Scientist: The target is a BsuPI domain-containing intracellular proteinase inhibitor protein from Planctomycetota, possibly a single domain of it.

Target: MSNEIHINYSSGSTVYTVIRNSCGQVWYLSGQVFEDWGTYGHDAMDYSLPLTDKAGSRYVGDFDADIPAGRYTIQAFLQAGANPADGDTLIEAREIIWRESGELTADKVLVNKAVQNKSTGAIDYYDDDGQTILLTITPSEDESSITRLPS

Starting nanobody, numbered sequentially: DVQLVESGGGLVQPGGSLRLSCAYSGSSSTITRVDWYRQAPGKERELVAGIKMRSNGYADSTNYADSVKGRFTISRDSAKNTVYLQMNSLKPEDTAVYYCNAIFRDRYPAYNYWGQGTQVTVSS

Folding the sequences together gives this model.
């Protein structure tokens, strides 16, 4: 459930996503790399990650667990023809903070289990399962300040 | 289950030829792309050639890395569920383990399968 993504759109369509990094490159599933759109003649068919129509205007899929931790944009497209194609209509875009173990969100940091090590001061923040660590913040100190270092 | 089996690697002199095969089984009707990658010792894996298999009667399309254009040809035989990489005019720089990779579009999520690799050695 931590890697599930969803898109709200009228049922009865075919919807797919592509994943963009902060540099605007797109995830190429076959190569497990980010590349510029169009590298080697690759197009939307090569970048598409299809979603499943769950009816009730809900489409779902999983964020690819092979994508490294980072900030990404999920773009959802309406597939007009038999194959995903450049020029398909963008219907949604949203950002995700991906931690390889799951999506980090502000509400998870606020409401989920957190464990602080009394010896080091480091705080582990957990996913909804209470077992998976999404973020560790380690304190670092100098004469004038304490810096909270996320990892 | 999907299985990919590479074959056709070996030792060859510069200027020689080899044909690599990537046979796939288990589910072939939904395959949308096969790529060949290679990895030499101490180097990153690199894309060599790919073939995209569009539905509804669209023609296949192919792509090649610049380093192999004009020397390598990717093709498929859908009746045999096999993709070939014909490698001509081989150079010592082509020495690597060659891997095939296949994408099946009908799976949820899209599925990325790797073969075990086959060694190609071009000895000067």
């Amino acid at each position: 459930m931590s890697n599930e993504i969803h898109i709200n759109y009228s049922s009865g369509s075919t919807v797919y996503t592509v994943i963009r990094n902060s540099c605007g490159q797109v995830w190429y599933l076959s190569g497990q790399v980010f590349e510029d759109w169009g590298t080697y003649g690759h197009d939307a068919m090569d970048y598409s990650l299809p979603l499943t129509d769950k009816a009730g205007s809900r489409y779902v899929g999983d964020f690819d667990a092979d994508i490294p931790a980072g900030r990404y944009t999920i773009q959802a497209f309406l597939q007009a023809g038999a194959n995903p194609a450049d020029g398909d209509t963008l219907i949604e875009a949203r950002e995700i903070i991906w931690r390889e173990s799951g999506e980090l969100t502000a509400d998870k940091v606020l409401v989920n289990k957190a464990v602080q090590n009394k010896s080091t001061g480091a705080i582990d923040y957990y996913d909804d399962d209470g077992q998976t660590i999404l973020l560790t913040i380690t304190p670092s100190e100098d004469e004038s300040s304490i810096t909270r270092l996320p990892s | 289950d999907v299985q990919l089996v590479e074959s056709g690697g070996g030792l060859v002199q510069p200027g020689g030829s080899l044909r690599l095969s990537c046979a796939y089984s288990g589910s072939s009707s939904t395959i949308t792309r096969v790529d060949w990658y290679r990895q030499a010792p101490g180097k990153e894996r690199e894309l060599v050639a790919g073939i995209k298999m569009r539905s509804n009667g669209y023609a296949d399309s192919t792509n090649y890395a610049d380093s192999v254009k004009g020397r390598f040809t990717i093709s498929r035989d859908s009746a045999k569920n096999t993709v070939y990489l014909q490698m001509n005019s081989l150079k010592p720089e082509d020495t690597a383990v060659y891997y095939c990779n296949a994408i099946f579009r009908d799976r949820y999520p899209a599925y990325n399968y790797w073969g075990q690799g086959t060694q190609v050695t071009v000895s000067s």

Colleague: All structures, and all judgments of whether binding rises, falls or holds, are computed rather than measured.

Scientist: The nanobody's Met53, in CDR2, grazes target Met45. Would Met53→Tyr be a gain or a loss?

Colleague: A predicted loss. Tyrosine still only grazes Met45, and binder Arg54 loses its salt bridge to target Asp43, so the ring may disturb the loop.

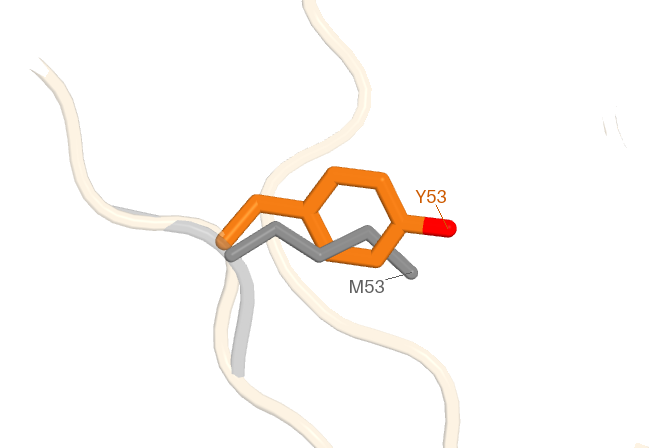
Met53→Tyr, old side chain gray and new orange, with no target residue (blue elsewhere) close enough to draw. Here and below, any dashes link polar atoms that lie close in one sampled model; a bond that most other predictions lack is treated as absent in the text.

Scientist: CDR1's Arg33 lies against target Tyr28 and pairs with Asp46. What is the net effect of Arg33→Thr?

Colleague: A net loss in modelled binding. Threonine hardly reaches Asp46, probably lacking the length and charge for either interaction.

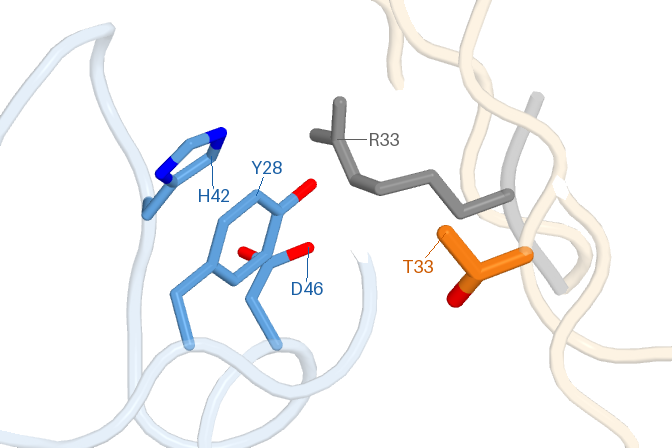
Arg33→Thr with target Tyr28, His42 and Asp46.

Scientist: CDR3's Ile103 rests on target Leu29 and Ser30. Is Ile103→Gln favourable?

Colleague: No, strongly unfavourable in prediction, with no reliable pose. A polar amide likely suits Leu29's hydrophobic surface poorly.

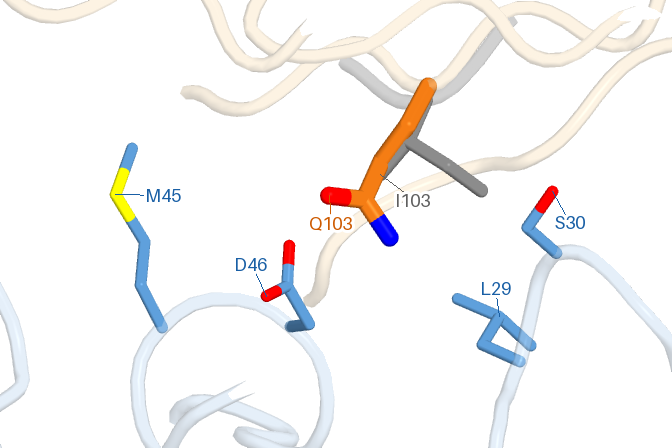
Ile103→Gln overlaid on the incumbent's pose, with target Leu29 and Ser30.

Scientist: CDR2's Tyr58 brushes target Asn83. Which way does binding move with Tyr58→His?

Colleague: Downward, computationally. Histidine makes no lasting contact, and binder Arg105 leaves target Gln79 and Pro84. The larger ring may support the pose indirectly.

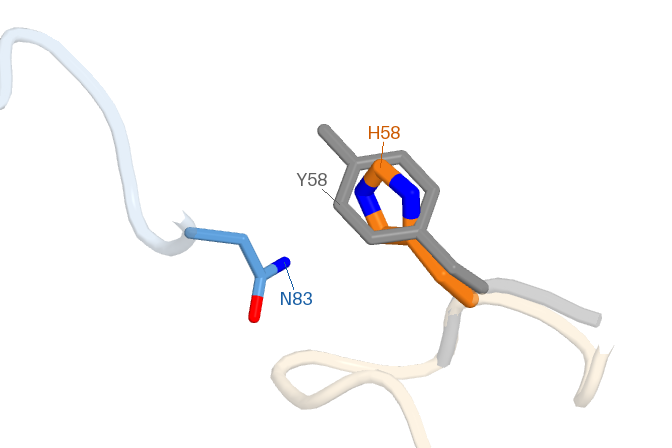
Tyr58→His with target Asn83.

Scientist: CDR2's Arg54 pairs with target Asp43 and lies along Met45. Gain or loss for Arg54→Ala?

Colleague: A large predicted loss, leaving the binding mode uncertain. Alanine removes both reach and charge, and either could matter.

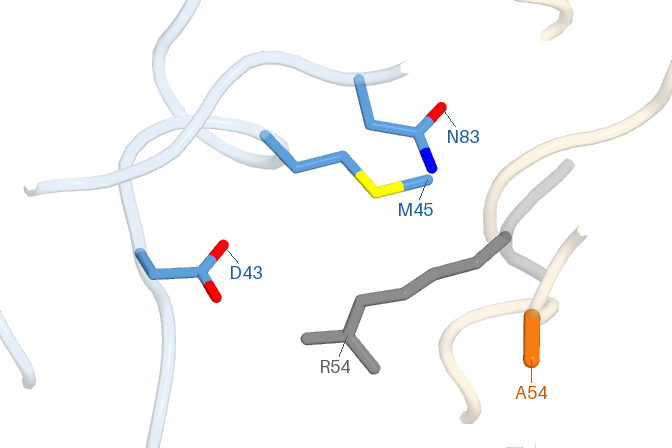
Arg54→Ala with target Asp43, Met45 and Asn83.

Scientist: CDR1's Asp35 hydrogen-bonds to target Tyr28 and Ser30. What is the net effect of Asp35→Ser?

Colleague: A large computed loss, without a trustworthy pose. Serine probably cannot replace a carboxylate positioned between those hydroxyls.

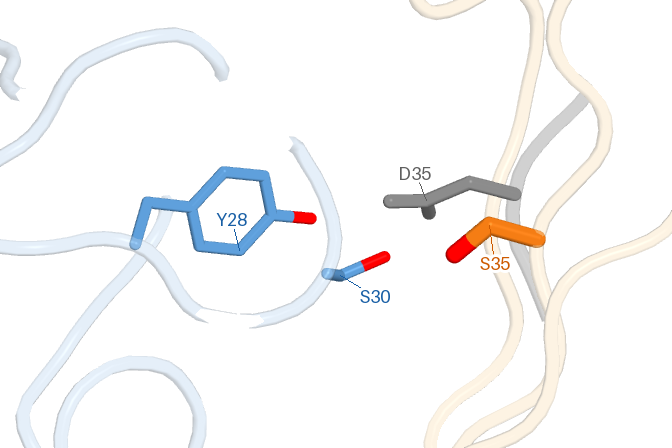
Asp35→Ser with target Tyr28 and Ser30.

Scientist: CDR3's Tyr108 covers target Leu51, Thr52 and Gly61 and hydrogen-bonds to Asp62's backbone. Does Tyr108→Asp help?

Colleague: No, predicted binding is far worse, and placement becomes unreliable. Aspartate gives up the ring's broad surface and may repel Asp62.

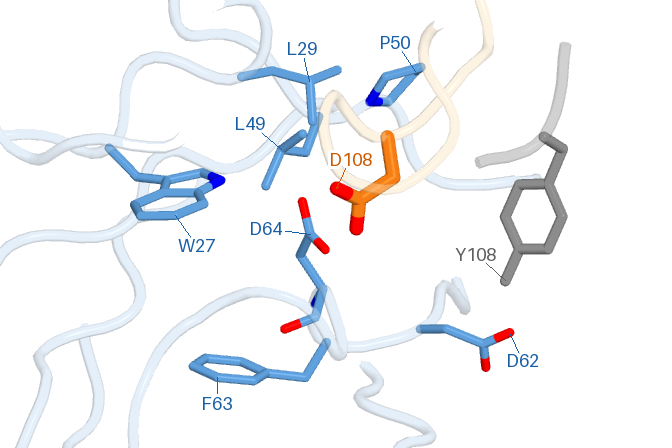
Tyr108→Asp overlaid on the incumbent's pose, with target residues including Leu49, Pro50 and Asp62.

Scientist: CDR2's Ser55 hydrogen-bonds to target Asn83. Where does Ser55→Leu take binding?

Colleague: Upward in the model, so this candidate becomes the incumbent. Leu55 bonds to Asn83 through its backbone. Binder Tyr58 now meets target Ala82, and binder Asn112 and Trp114 reach target Gln32. Some contacts go, including Arg54's salt bridge, but leucine may seat the loop better overall.

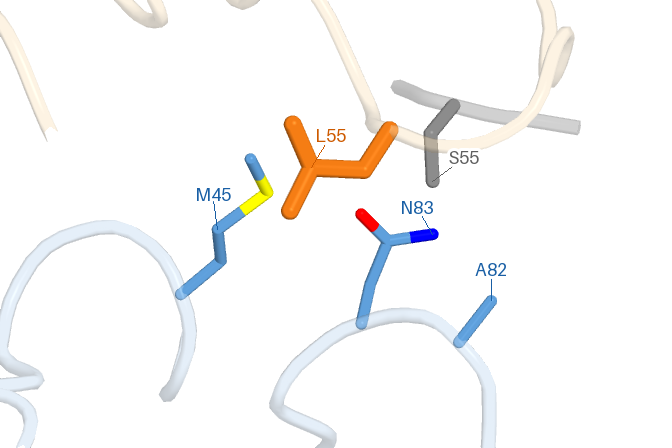
Ser55→Leu with target Met45, Ala82 and Asn83.

Scientist: CDR3's Arg105 now hydrogen-bonds to target Ser48 and leans on Pro50. Is Arg105→Ile a gain or a loss?

Colleague: A large predicted loss, with no dependable pose. Isoleucine cannot donate side-chain hydrogen bonds, which this spot seems to need.

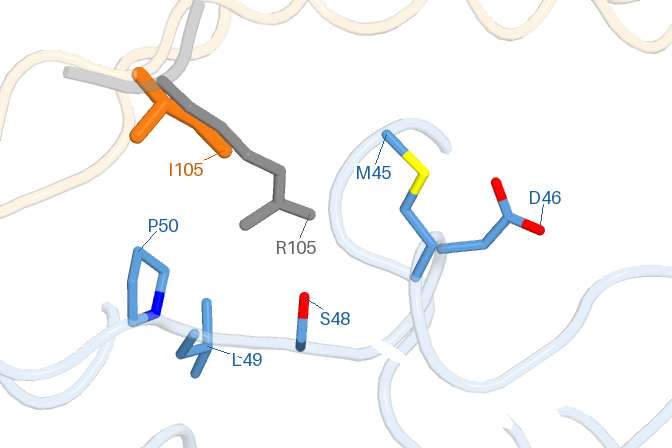
Arg105→Ile overlaid on the incumbent's pose, with target Asp46, Ser48 and Pro50.

Scientist: Binder Arg54 now only skims target Met45 and Asn83. What is the net effect of Arg54→Lys?

Colleague: A net loss in expected binding. Lysine skims the same residues, but the new contacts with target Ala82 and Gln32 disappear. Charge alone seems insufficient, so arginine's shape may matter.

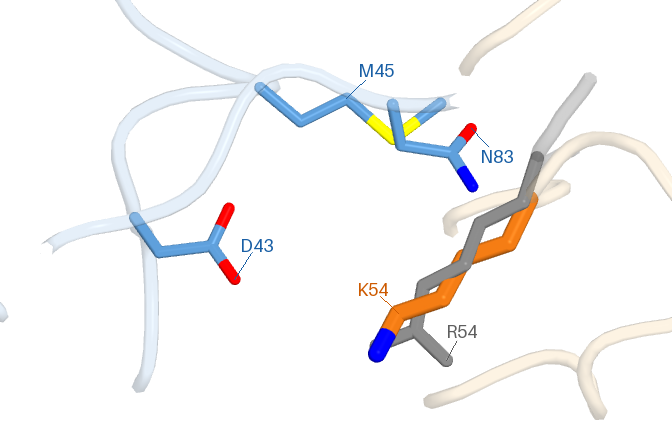
Arg54→Lys with target Asp43, Met45 and Asn83.

Scientist: CDR2's Lys52 forms salt bridges with target Asp43 and Asp46 and presses on Met45. Is Lys52→Met favourable?

Colleague: No, it is predicted to be very unfavourable, and the pose is doubtful. Methionine has similar length, so the missing charge is the likely cause.

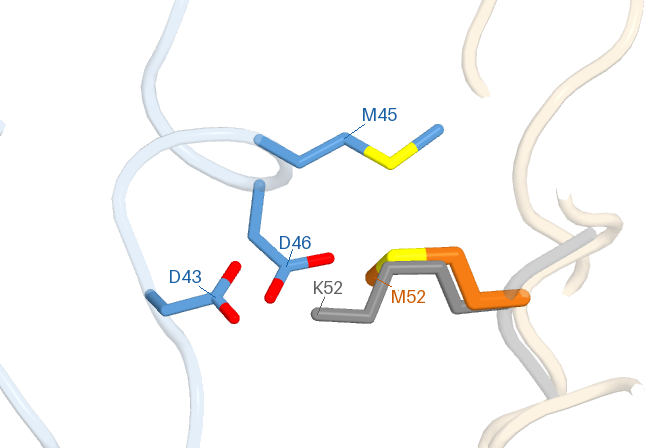
Lys52→Met overlaid on the incumbent's pose, with target Asp43, Met45 and Asp46.

Scientist: Binder Tyr58 sits against target Ala82. Which direction does binding move with Tyr58→Arg?

Colleague: Sharply downward in prediction, with no convincing placement. Taken with histidine, this suggests tyrosine's broad, neutral ring fits here better.

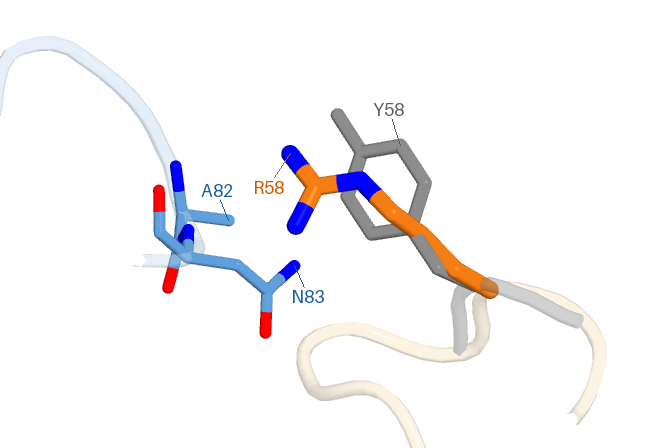
Tyr58→Arg overlaid on the incumbent's pose, with target Ala82 and Asn83.

Scientist: Binder Leu55 holds target Asn83 through its backbone. Would Leu55→Asp gain or lose?

Colleague: Lose, computationally. Aspartate only brushes Ala82 and Asn83. Binder Arg54 regains its salt bridge, but Tyr58 leaves target Ala82, so a charged replacement may reseat the loop less well.

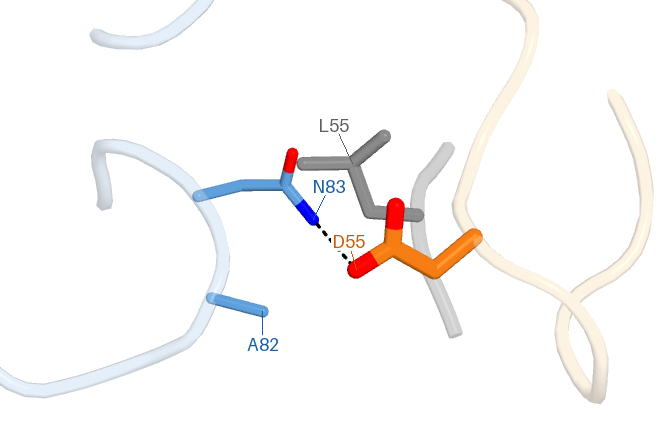
Leu55→Asp with target Ala82 and Asn83, the incumbent overlaid on the new pose.

Scientist: And the net effect of Leu55→Thr, at that same backbone contact?

Colleague: A large predicted loss. Threonine hydrogen-bonds to target Asn83, yet contacts elsewhere with Ala82 and Gln32 vanish. Leucine seems preferable to small polar residues, though the contacts don't explain the size of this drop.

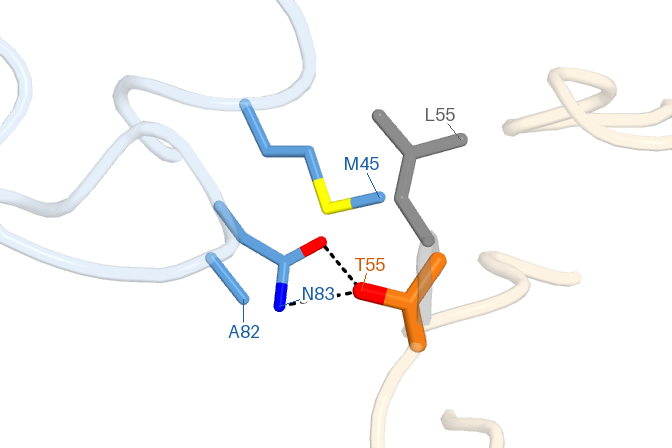
Leu55→Thr with target Met45, Ala82 and Asn83.

Scientist: CDR3's Pro109 has no consistent target contact. Is Pro109→Arg favourable?

Colleague: Yes, predicted favourable, making it the incumbent. Arginine forms a salt bridge with target Asp62, and binder Arg105 switches from target Ser48 to Asp46's backbone. The new charge pair plausibly outweighs the loss of the contacts with target Gln32.

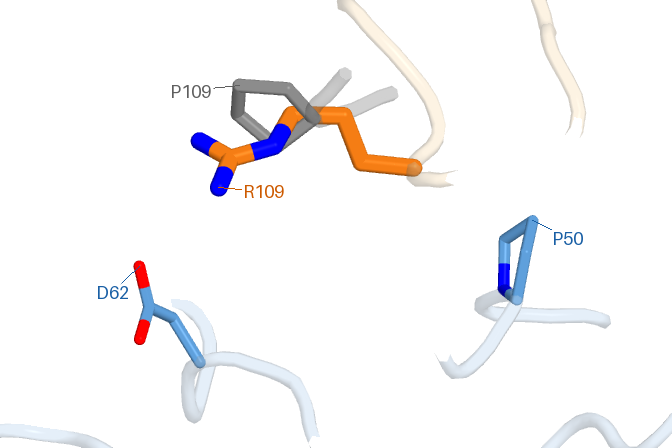
Pro109→Arg with target Pro50 and Asp62, the previous design overlaid on the new pose.

Scientist: CDR3's Arg107 lightly touches target Pro50, Leu51 and Thr52. Which way does Arg107→Ser move binding?

Colleague: Upward in prediction, and this mutation is kept too. Serine hydrogen-bonds to Thr52 through both side chain and backbone, while binder Tyr108 shifts onto target Glu4 and Val60. The smaller residue probably lets the loop approach the target's strand.

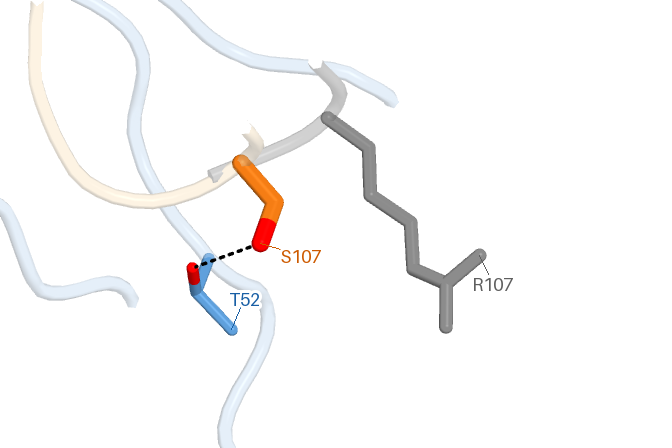
Arg107→Ser with target Thr52.

Scientist: Binder Asp35 still bonds to target Tyr28 and Ser30. Gain or loss for Asp35→Glu?

Colleague: A large computed loss. Glutamate keeps both bonds and adds one to target His42, but binder Arg33 leaves Tyr28, and Ser107 and Tyr108 lose contacts. The extra length may displace the binder. Given the serine result, both charge and reach seem to matter.

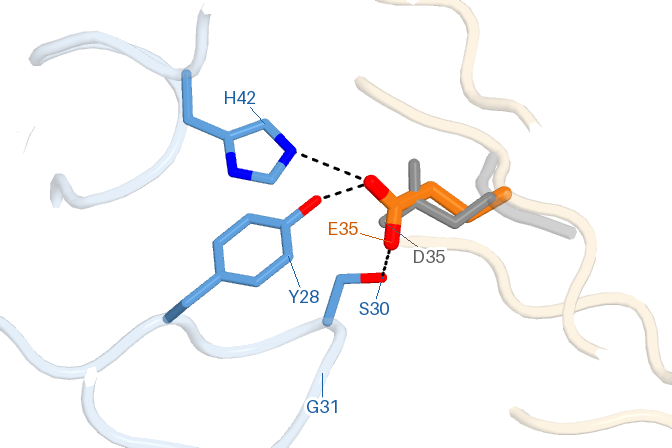
Asp35→Glu with target Tyr28, Ser30 and His42.

Scientist: Which design comes out best overall?

Colleague: The one carrying Ser55→Leu, Pro109→Arg and Arg107→Ser. It is predicted to bind far better than the start, with a confidently modelled interface.

Its sequence: DVQLVESGGGLVQPGGSLRLSCAYSGSSSTITRVDWYRQAPGKERELVAGIKMRLNGYADSTNYADSVKGRFTISRDSAKNTVYLQMNSLKPEDTAVYYCNAIFRDSYRAYNYWGQGTQVTVSS

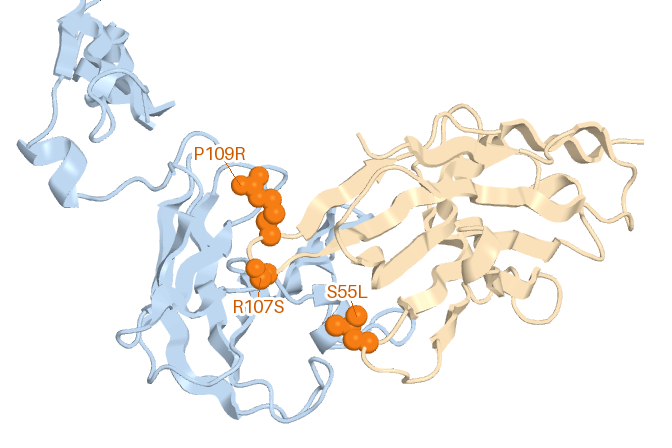
The final complex, target pale blue and binder pale orange, with changed side chains as orange spheres.

Scientist: What does this target want from a binder?

Colleague: The predictions favour positive side chains, Lys52 and Arg33, at the target's Asp43 and Asp46 patch, and Arg109 at its Asp62. Around target Tyr28, Leu29 and Ser30, they favour the short carboxylate of Asp35 and hydrophobic Ile103. In CDR3, Arg105 donates hydrogen bonds to the target backbone, small Ser107 pairs with target Thr52, and aromatic Tyr108 covers target Val60 and Gly61. In CDR2, Arg54, Leu55 and Tyr58 are preferred near target Met45, Ala82 and Asn83.

They argue against removing those charges, shortening or lengthening Asp35, adding a ring at binder position 53, or making positions 55 and 103 polar. An added hydrogen bond need not improve predicted binding when it costs contacts elsewhere.